Scientist: The target is a DUF922 domain-containing protein from an unclassified Rhodanobacter, possibly just one domain of it: MGLRIRQVLAAVVIGTTSCVASANDVLLVHYDIVGKSANDLRQELNTKGPTDKDGKRFDGITQWHVAWTFHYAPTTEGCKLTEIRTSVEGTTTLPRWVDGSNASNSLIRKWQDYMAALSLHEDGHYAHGVGAAKEIEALGQSFHVSDNCSTIAKAFNDQASSILERYKAMDATYDNDTNHGQTQGARFP

The starting design is a 123-residue nanobody: QVQLVESGGGLVQAGGSLRLSCAASGSTFIFLISGWYRQAPGKERELVAAILFDGSTNYADSVKGRFTISRDNAKNTVYLQMNSLKPEDTAVYYCNFLAANPNLDDGSSHVYWGKGTPVTVSS

Folding the sequences together gives this model.
């Protein structure tokens, strides 16, 4: 099993600490397919591709999760968040054609074009998690309640969860609107 | 509501350059992915270039080194600089945005397509 982690390490700049968040923090997992023709590869995709929670099979799939942590403190007017941190973790599962070195150049080109489009489509799924995390972080930057601090955690978590659910709904609509990436060029053969 | 307005297409001789623009107007957006696609007559629509939420870019092999995608967040505009144009680049070019509108949370579509701008490259 090949494990590919898509990470970019930023260069250290003079006078700065070299702590750099990854530009893309998605765990890339592959399933191997074999074939010498487009029909062979389509059959392999149809039988080996990942399934969603309902058992429906796809050529690729992305799962993402958003987490947040925060601190708060009393104020003269109630309570406010003093720190908010978010993280996004994701796993993208994609096919890998392992015996294609002797295939025709036209099939190899068609496969490469398909994989570029499929990968971009799956990046679109993960981007919804990033959007949710950014919006939750923005909510926390100025979040306060006029009560004492006994209510702020629930108040914040309720609004953050509402943001997360909106992005989950948009992520589901994204597949419908793109016909699972086909309008973005993710068609094979 | 939200509109995507493409401009910068037209007729150009081979070896020339064009700069396509696509401006989003209307509501506030959170841009997740922006891209350019093209469709030649009798062919399927194909990805040309995309710019992701983290600023990373993706290009079709046929345009690498010749085309550059960029984004101006202040103007809600994505650009495609097309250099060293070839007759094979002749197509209708469409911009595409995957964008969240924080004022719409009804699960409605947030994938937007422009109407297309034709590009013709003569030999």
């Amino acid at each position: 099993m090949g494990l590919r982690i898509r990470q970019v390490l930023a260069a250290v700049v003079i006078g700065t600490t070299s702590c750099v968040a990854s530009a893309n923090d998605v765990l890339l997992v592959h399933y191997d397919i074999v074939g010498k023709s487009a029909n062979d590869l389509r059959q392999e995709l149809n039988t080996k591709g990942p399934t969603d929670k309902d058992g429906k099979r796809f050529d690729g799939i992305t799962q993402w999760h958003v987490a947040w942590t925060f601190h708060y403190a009393p104020t003269t007017e109630g309570c406010k968040l003093t720190e908010i941190r978010t993280s996004v973790e994701g796993t993208t599962t994609l096919p890998r054609w392992v015996d294609g070195s002797n295939a025709s150049n036209s099939l190899i080109r068609k496969w490469q074009d398909y994989m570029a489009a499929l990968s971009l489509h799956e990046d679109g799924h993960y981007a919804h998690g990033v959007g949710a995390a950014k919006e939750i972080e923005a909510l926390g930057q100025s979040f306060h309640v006029s009560d004492n601090c006994s209510t702020i955690a629930k108040a914040f978590n309720d609004q953050a969860s509402s943001i997360l659910e909106r992005y989950k709904a948009m992520d589901a609509t994204y597949d419908n609107d793109t016909n699972h990436g086909q309008t973005q060029g993710a068609r094979f053969p | 509501q939200v509109q995507l307005v493409e401009s910068g297409g037209g007729l150009v001789q081979a070896g020339g350059s064009l700069r396509l623009s696509c401006a989003a107007s209307g509501s506030t957006f959170i841009f997740l992915i922006s891209g350019w696609y093209r469709q030649a007559p009798g062919k399927e629509r194909e990805l040309v270039a995309a710019i992701l939420f983290d600023g990373s870019t993706n290009y079709a092999d046929s345009v690498k080194g010749r085309f550059t995608i960029s984004r101006d967040n202040a103007k809600n505009t994505v650009y495609l600089q097309m250099n060293s144009l070839k007759p094979e680049d002749t197509a209708v070019y469409y911009c595409n945005f995957l964008a969240a509108n924080p004022n719409l949370d009804d699960g409605s579509s947030h994938v937007y397509w422009g109407k297309g701008t034709p590009v013709t490259v003569s030999s």

How does it sit?

Colleague: Every structure and binding effect here is inferred by computation, not observed. Numbering is sequential along each chain, not an antibody scheme. The binder lies against the target's helices, with CDR1 and CDR2 covering the stretch from L120 to V130 and CDR3 reaching H128 and the stretch from R166 to T178. In the binder's framework, E44 forms a salt bridge and R45 a backbone hydrogen bond with target R187. This design is our first reference.

Scientist: Does the binder substitution F53L, in CDR2, hurt or help binding?

Colleague: Neither, as predicted, so the reference stays. Phenylalanine rests against target Y126, A127 and V130, while leucine meets V130 and K134. Either hydrophobic side chain seems to serve.

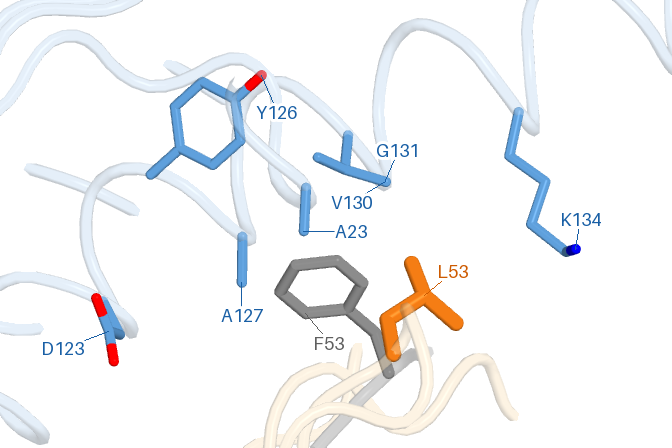
F53L near target Y126, A127, V130 and K134, with the old side chain gray, the new one orange and target residues blue. Only one of the repeated predictions is pictured each time, with dashes for its possible hydrogen bonds; the text goes by what most predictions agree on, which may be fewer bonds.

Scientist: Is L104I, in CDR3, a neutral change?

Colleague: Yes, it is predicted to be neutral and is not kept. Both isomers only graze target R166, so their shape probably matters little.

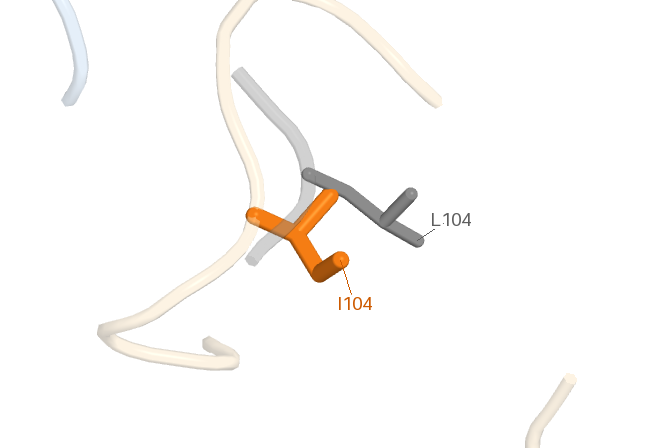
L104I, with no target residue close enough to be drawn.

Scientist: In which direction does L52F/D105Y push binding?

Colleague: Steeply downward, in the prediction. In CDR2, F52 keeps leucine's contact with target D123. In CDR3, Y105 leaves target R166 for A169 and M170 and hydrogen-bonds to T173. The pose shifts, and binder A50 and F53 lose target L120 and Y126, respectively. The added bulk may dislodge CDR2, but neither substitution can be singled out. Both are dropped.

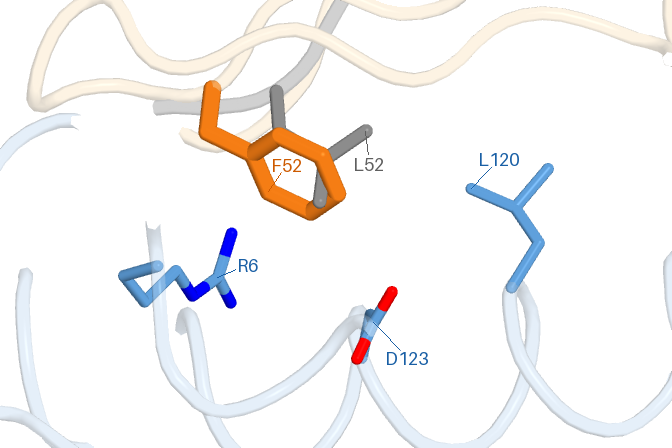
L52F beside target L120 and D123.

Scientist: After N58V, in CDR2, how well does the nanobody bind?

Colleague: Better than before, by prediction, and this becomes the reference. Asparagine and valine both just brush target A116, while binder D105 gains a salt bridge with target R166. A nonpolar side chain may suit the neighborhood of target A116 and L120, though the local contacts don't establish that.

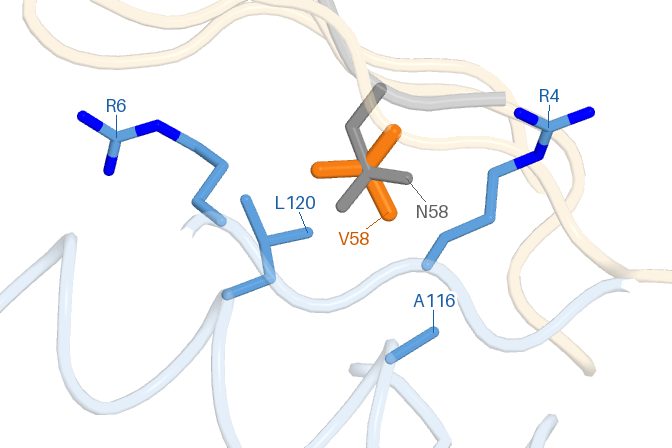
N58V near target A116 and L120.

Scientist: Does V111P, in CDR3, leave affinity intact?

Colleague: No, predicted affinity drops sharply, so it is discarded. Valine lies against target D177, and with proline no reliable pose emerges. Proline restricts the backbone and removes its amide hydrogen, which might disturb the end of the loop.

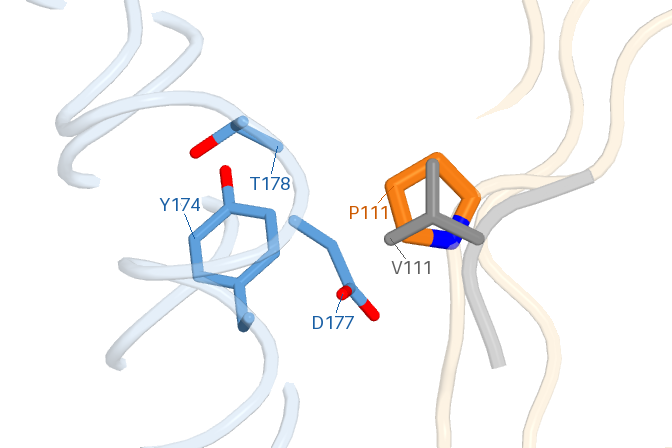
V111P near target Y174, D177 and T178.

Scientist: What does L32I, in CDR1, do to affinity?

Colleague: It greatly reduces the computed affinity, and leucine stays. Both residues touch target A127, but binder E44 and R45 lose their contacts with target R187, and binder L98 loses target G124. Binder E46 also nears the like-charged target D113. Branching closer to the backbone may unsettle the wider fit, despite some new contacts elsewhere.

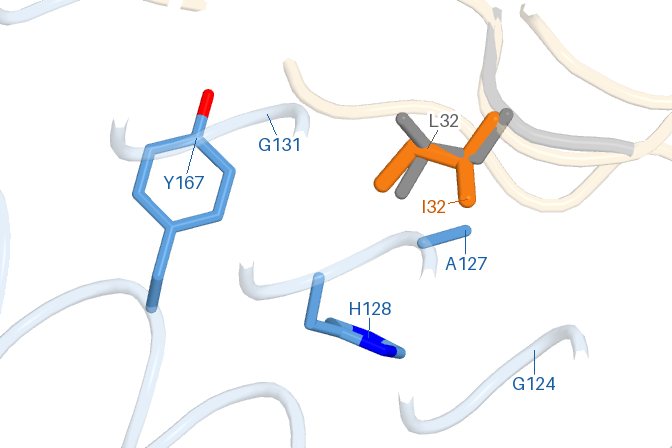
L32I near target G124, A127 and H128.

Scientist: Say whether V111A hurts or helps.

Colleague: It hurts predicted binding and is set aside. Alanine fails to keep valine's contact with target D177, and CDR2 loses contacts with target L120, Y126 and A127 while gaining K134. A methyl group is probably too short here.

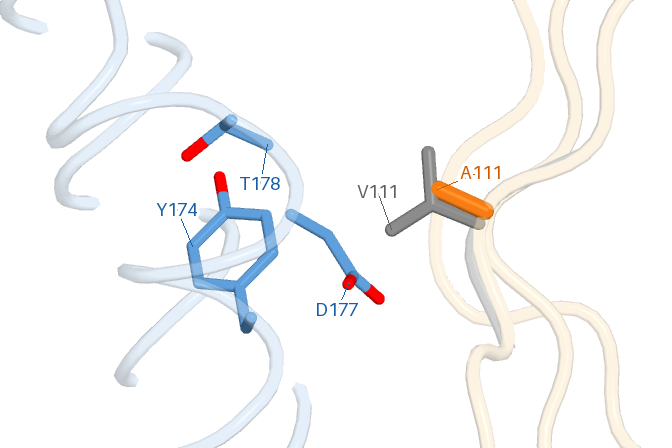
V111A near target Y174, D177 and T178.

Scientist: Is F53G/G107D neutral for binding?

Colleague: No, it is predicted to be detrimental, so neither is retained. Glycine gives up the ring's contacts with target Y126, A127 and V130, merely skimming K134. In CDR3, D107 loses glycine's backbone hydrogen bond to target T173, and binder D105 loses its salt bridge. Lost hydrophobic cover, a disturbed loop or both could be responsible.

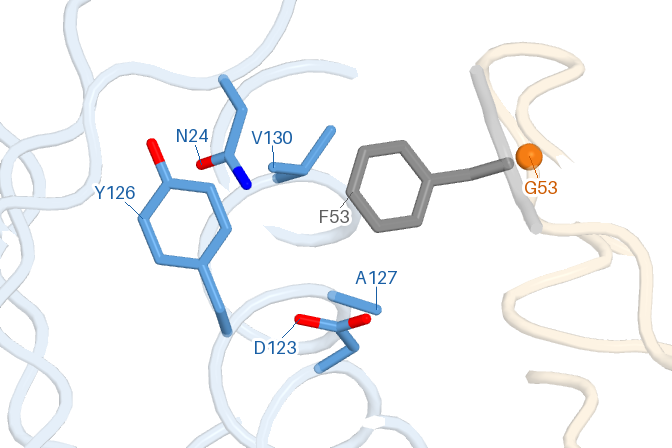
F53G near target Y126, A127 and V130.

Scientist: Which way does F53L/P102I move binding?

Colleague: Upward, in the model, and both enter the reference. L53 keeps only target V130 from phenylalanine's partners. In CDR3, I102 touches target E135 more lightly than proline does, and binder G107 loses its hydrogen bond to target T173. These contacts don't explain the gain. F53L alone is neutral on the starting design, but P102I is never tried alone, so the credit stays with the pair.

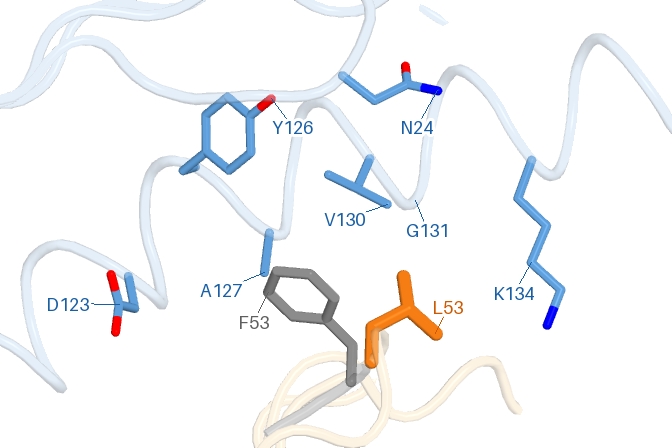
F53L near target A127, V130 and K134.

Scientist: How well does it bind after I30V/Y59L?

Colleague: Less well, the prediction says, so the reference holds. In CDR1, I30 lightly touches target G131, K134, E135 and Y167, whereas valine has no lasting contact. Position 59, in CDR2, has none before or after. The pose shifts, and either substitution could contribute.

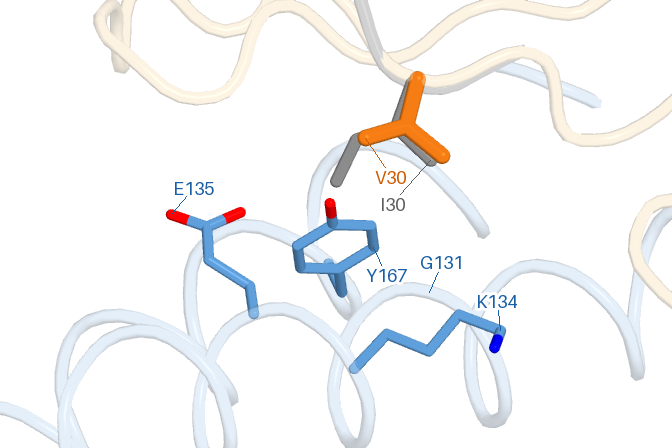
I30V near target G131, K134, E135 and Y167.

Scientist: Does I30V by itself leave affinity intact?

Colleague: No, predicted affinity falls, and it is dropped. Of isoleucine's light contacts, valine retains only target Y167. So I30V can account for a loss without Y59L.

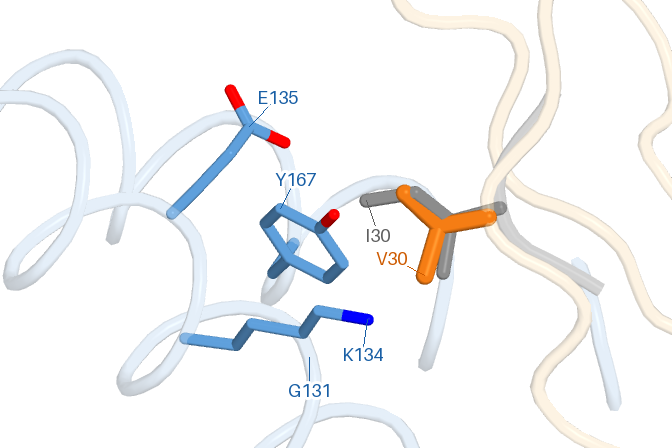
I30V on its own, near target G131, K134, E135 and Y167.

Scientist: What does S109P, in CDR3, do to affinity?

Colleague: It cuts the modelled affinity severely, so serine stays. Serine hydrogen-bonds to target D177, but in the shifted pose proline only grazes target Y72, S150 and A153. Binder A100 loses target Y167 and M170, and binder H110 loses its hydrogen bond to target H128. Proline cannot donate a hydrogen bond and may also bend the loop out of place.

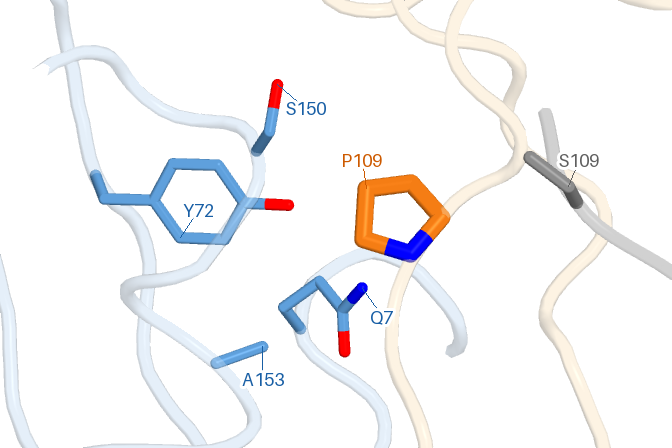
S109P near target Y72, S150 and A153, with the old binder laid onto the new pose.

Scientist: Does I30T hurt or help?

Colleague: Neither, by prediction, and the reference is unchanged. Threonine loses isoleucine's light contacts, and binder L104 replaces A100 against target M170. Threonine is about valine's size, so shortening alone can't explain the I30V result. Its hydroxyl might suit the nearby target K134 and E135, but no contact shows this.

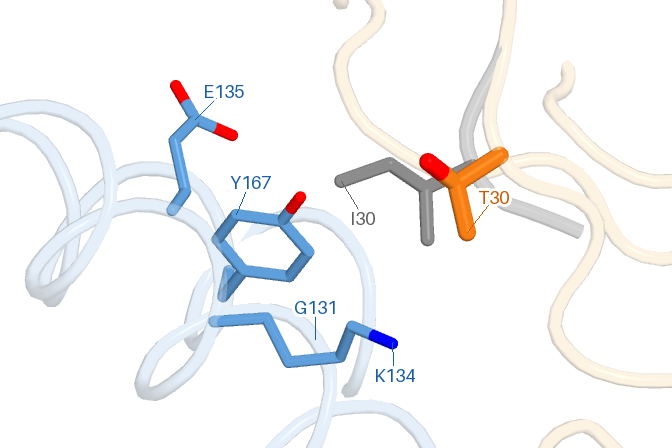
I30T near target G131, K134, E135 and Y167.

Scientist: Is L98Y, in CDR3, a neutral change?

Colleague: No, it is predicted to be beneficial and becomes the reference. Leucine touches target G124, H128 and Y174. Tyrosine lies against H128, M170, Y174 and D177 and hydrogen-bonds to H128, a bond that binder H110 gives up. As the pose shifts, binder I30 gains target E135, L32 gains M170, and I33 trades L120 for Y174. A broad ring with a polar tip plausibly suits this mixed aromatic and polar patch.

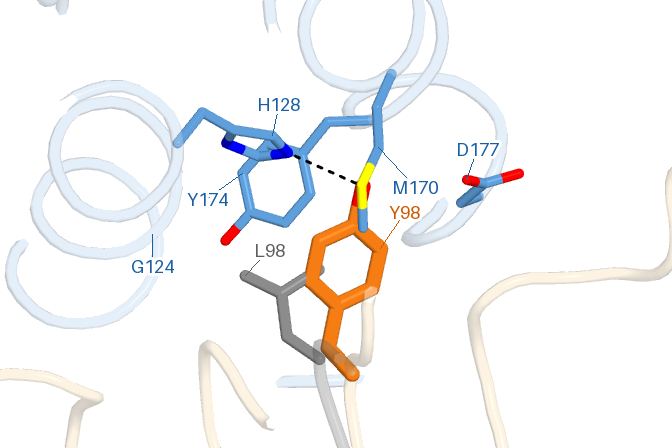
L98Y among target H128, M170, Y174 and D177.

Scientist: In which direction does V111P push binding on this reference?

Colleague: Downward, though the predicted loss is less severe than in the earlier round, and valine stays. Proline keeps the contact with target D177, but binder Y98 leaves target H128 and hydrogen-bonds to D177, while binder L32 loses target M170. The cost may lie in how proline repositions its neighbors.

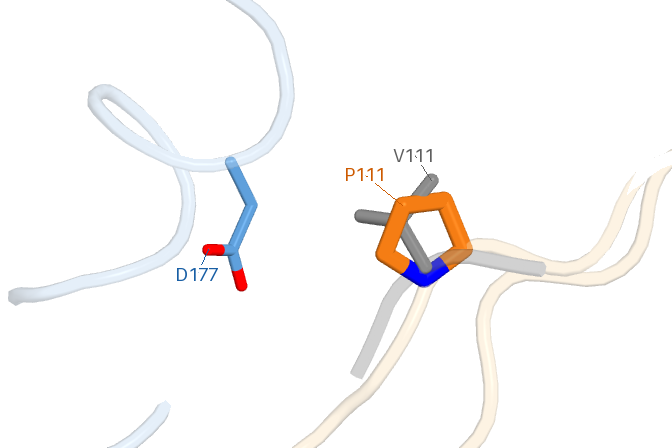
V111P beside target D177.

Scientist: After D105S, how well does it bind?

Colleague: About as well as before, in the prediction, so aspartate stays. Neither residue holds a steady target contact. The earlier salt bridge to target R166 is already absent, so there seems little to lose.

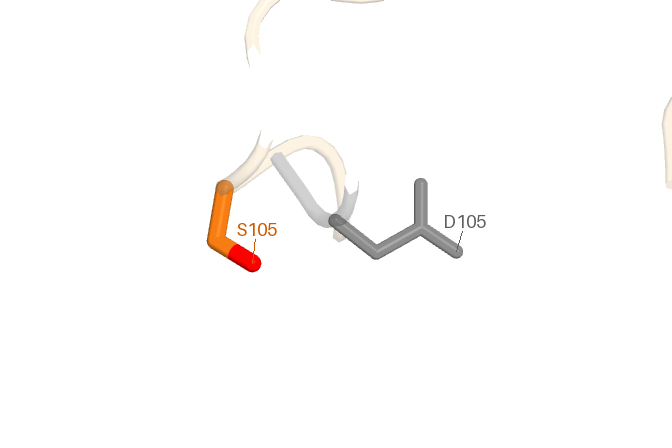
D105S, with no target residue close enough to be drawn.

Scientist: Which design is best overall?

Colleague: The one carrying F53L/N58V/L98Y/P102I, which is predicted to bind far better than the start, with a confidently modelled interface: QVQLVESGGGLVQAGGSLRLSCAASGSTFIFLISGWYRQAPGKERELVAAILLDGSTVYADSVKGRFTISRDNAKNTVYLQMNSLKPEDTAVYYCNFYAANINLDDGSSHVYWGKGTPVTVSS

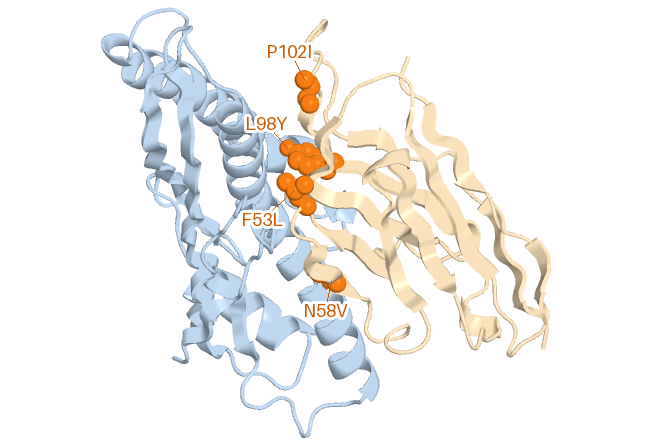
The final complex, with the target pale blue, the binder pale orange and side chains that differ from the start as orange spheres.

Scientist: So what does this target want from a binder?

Colleague: The predictions favor nonpolar cover along the target helix from A116 to K134, supplied by binder L32, I33, L47, A50, L52, L53 and V58. Position 53 accepts leucine or phenylalanine, and I102 is favored in company with L53. They also favor tyrosine at binder 98, hydrogen-bonding to target H128 and lying against M170 and Y174, with binder V111 against target D177 and binder E44 and R45 holding target R187.

Binder 104 and 105 tolerate the conservative or smaller replacements tried, and position 30 takes isoleucine or threonine. The predictions argue against proline at 109 or 111, alanine at 111, valine at 30, and the pairs L52F/D105Y and F53G/G107D. They also disfavor isoleucine at 32, where even an isomer of leucine carries a large computed cost.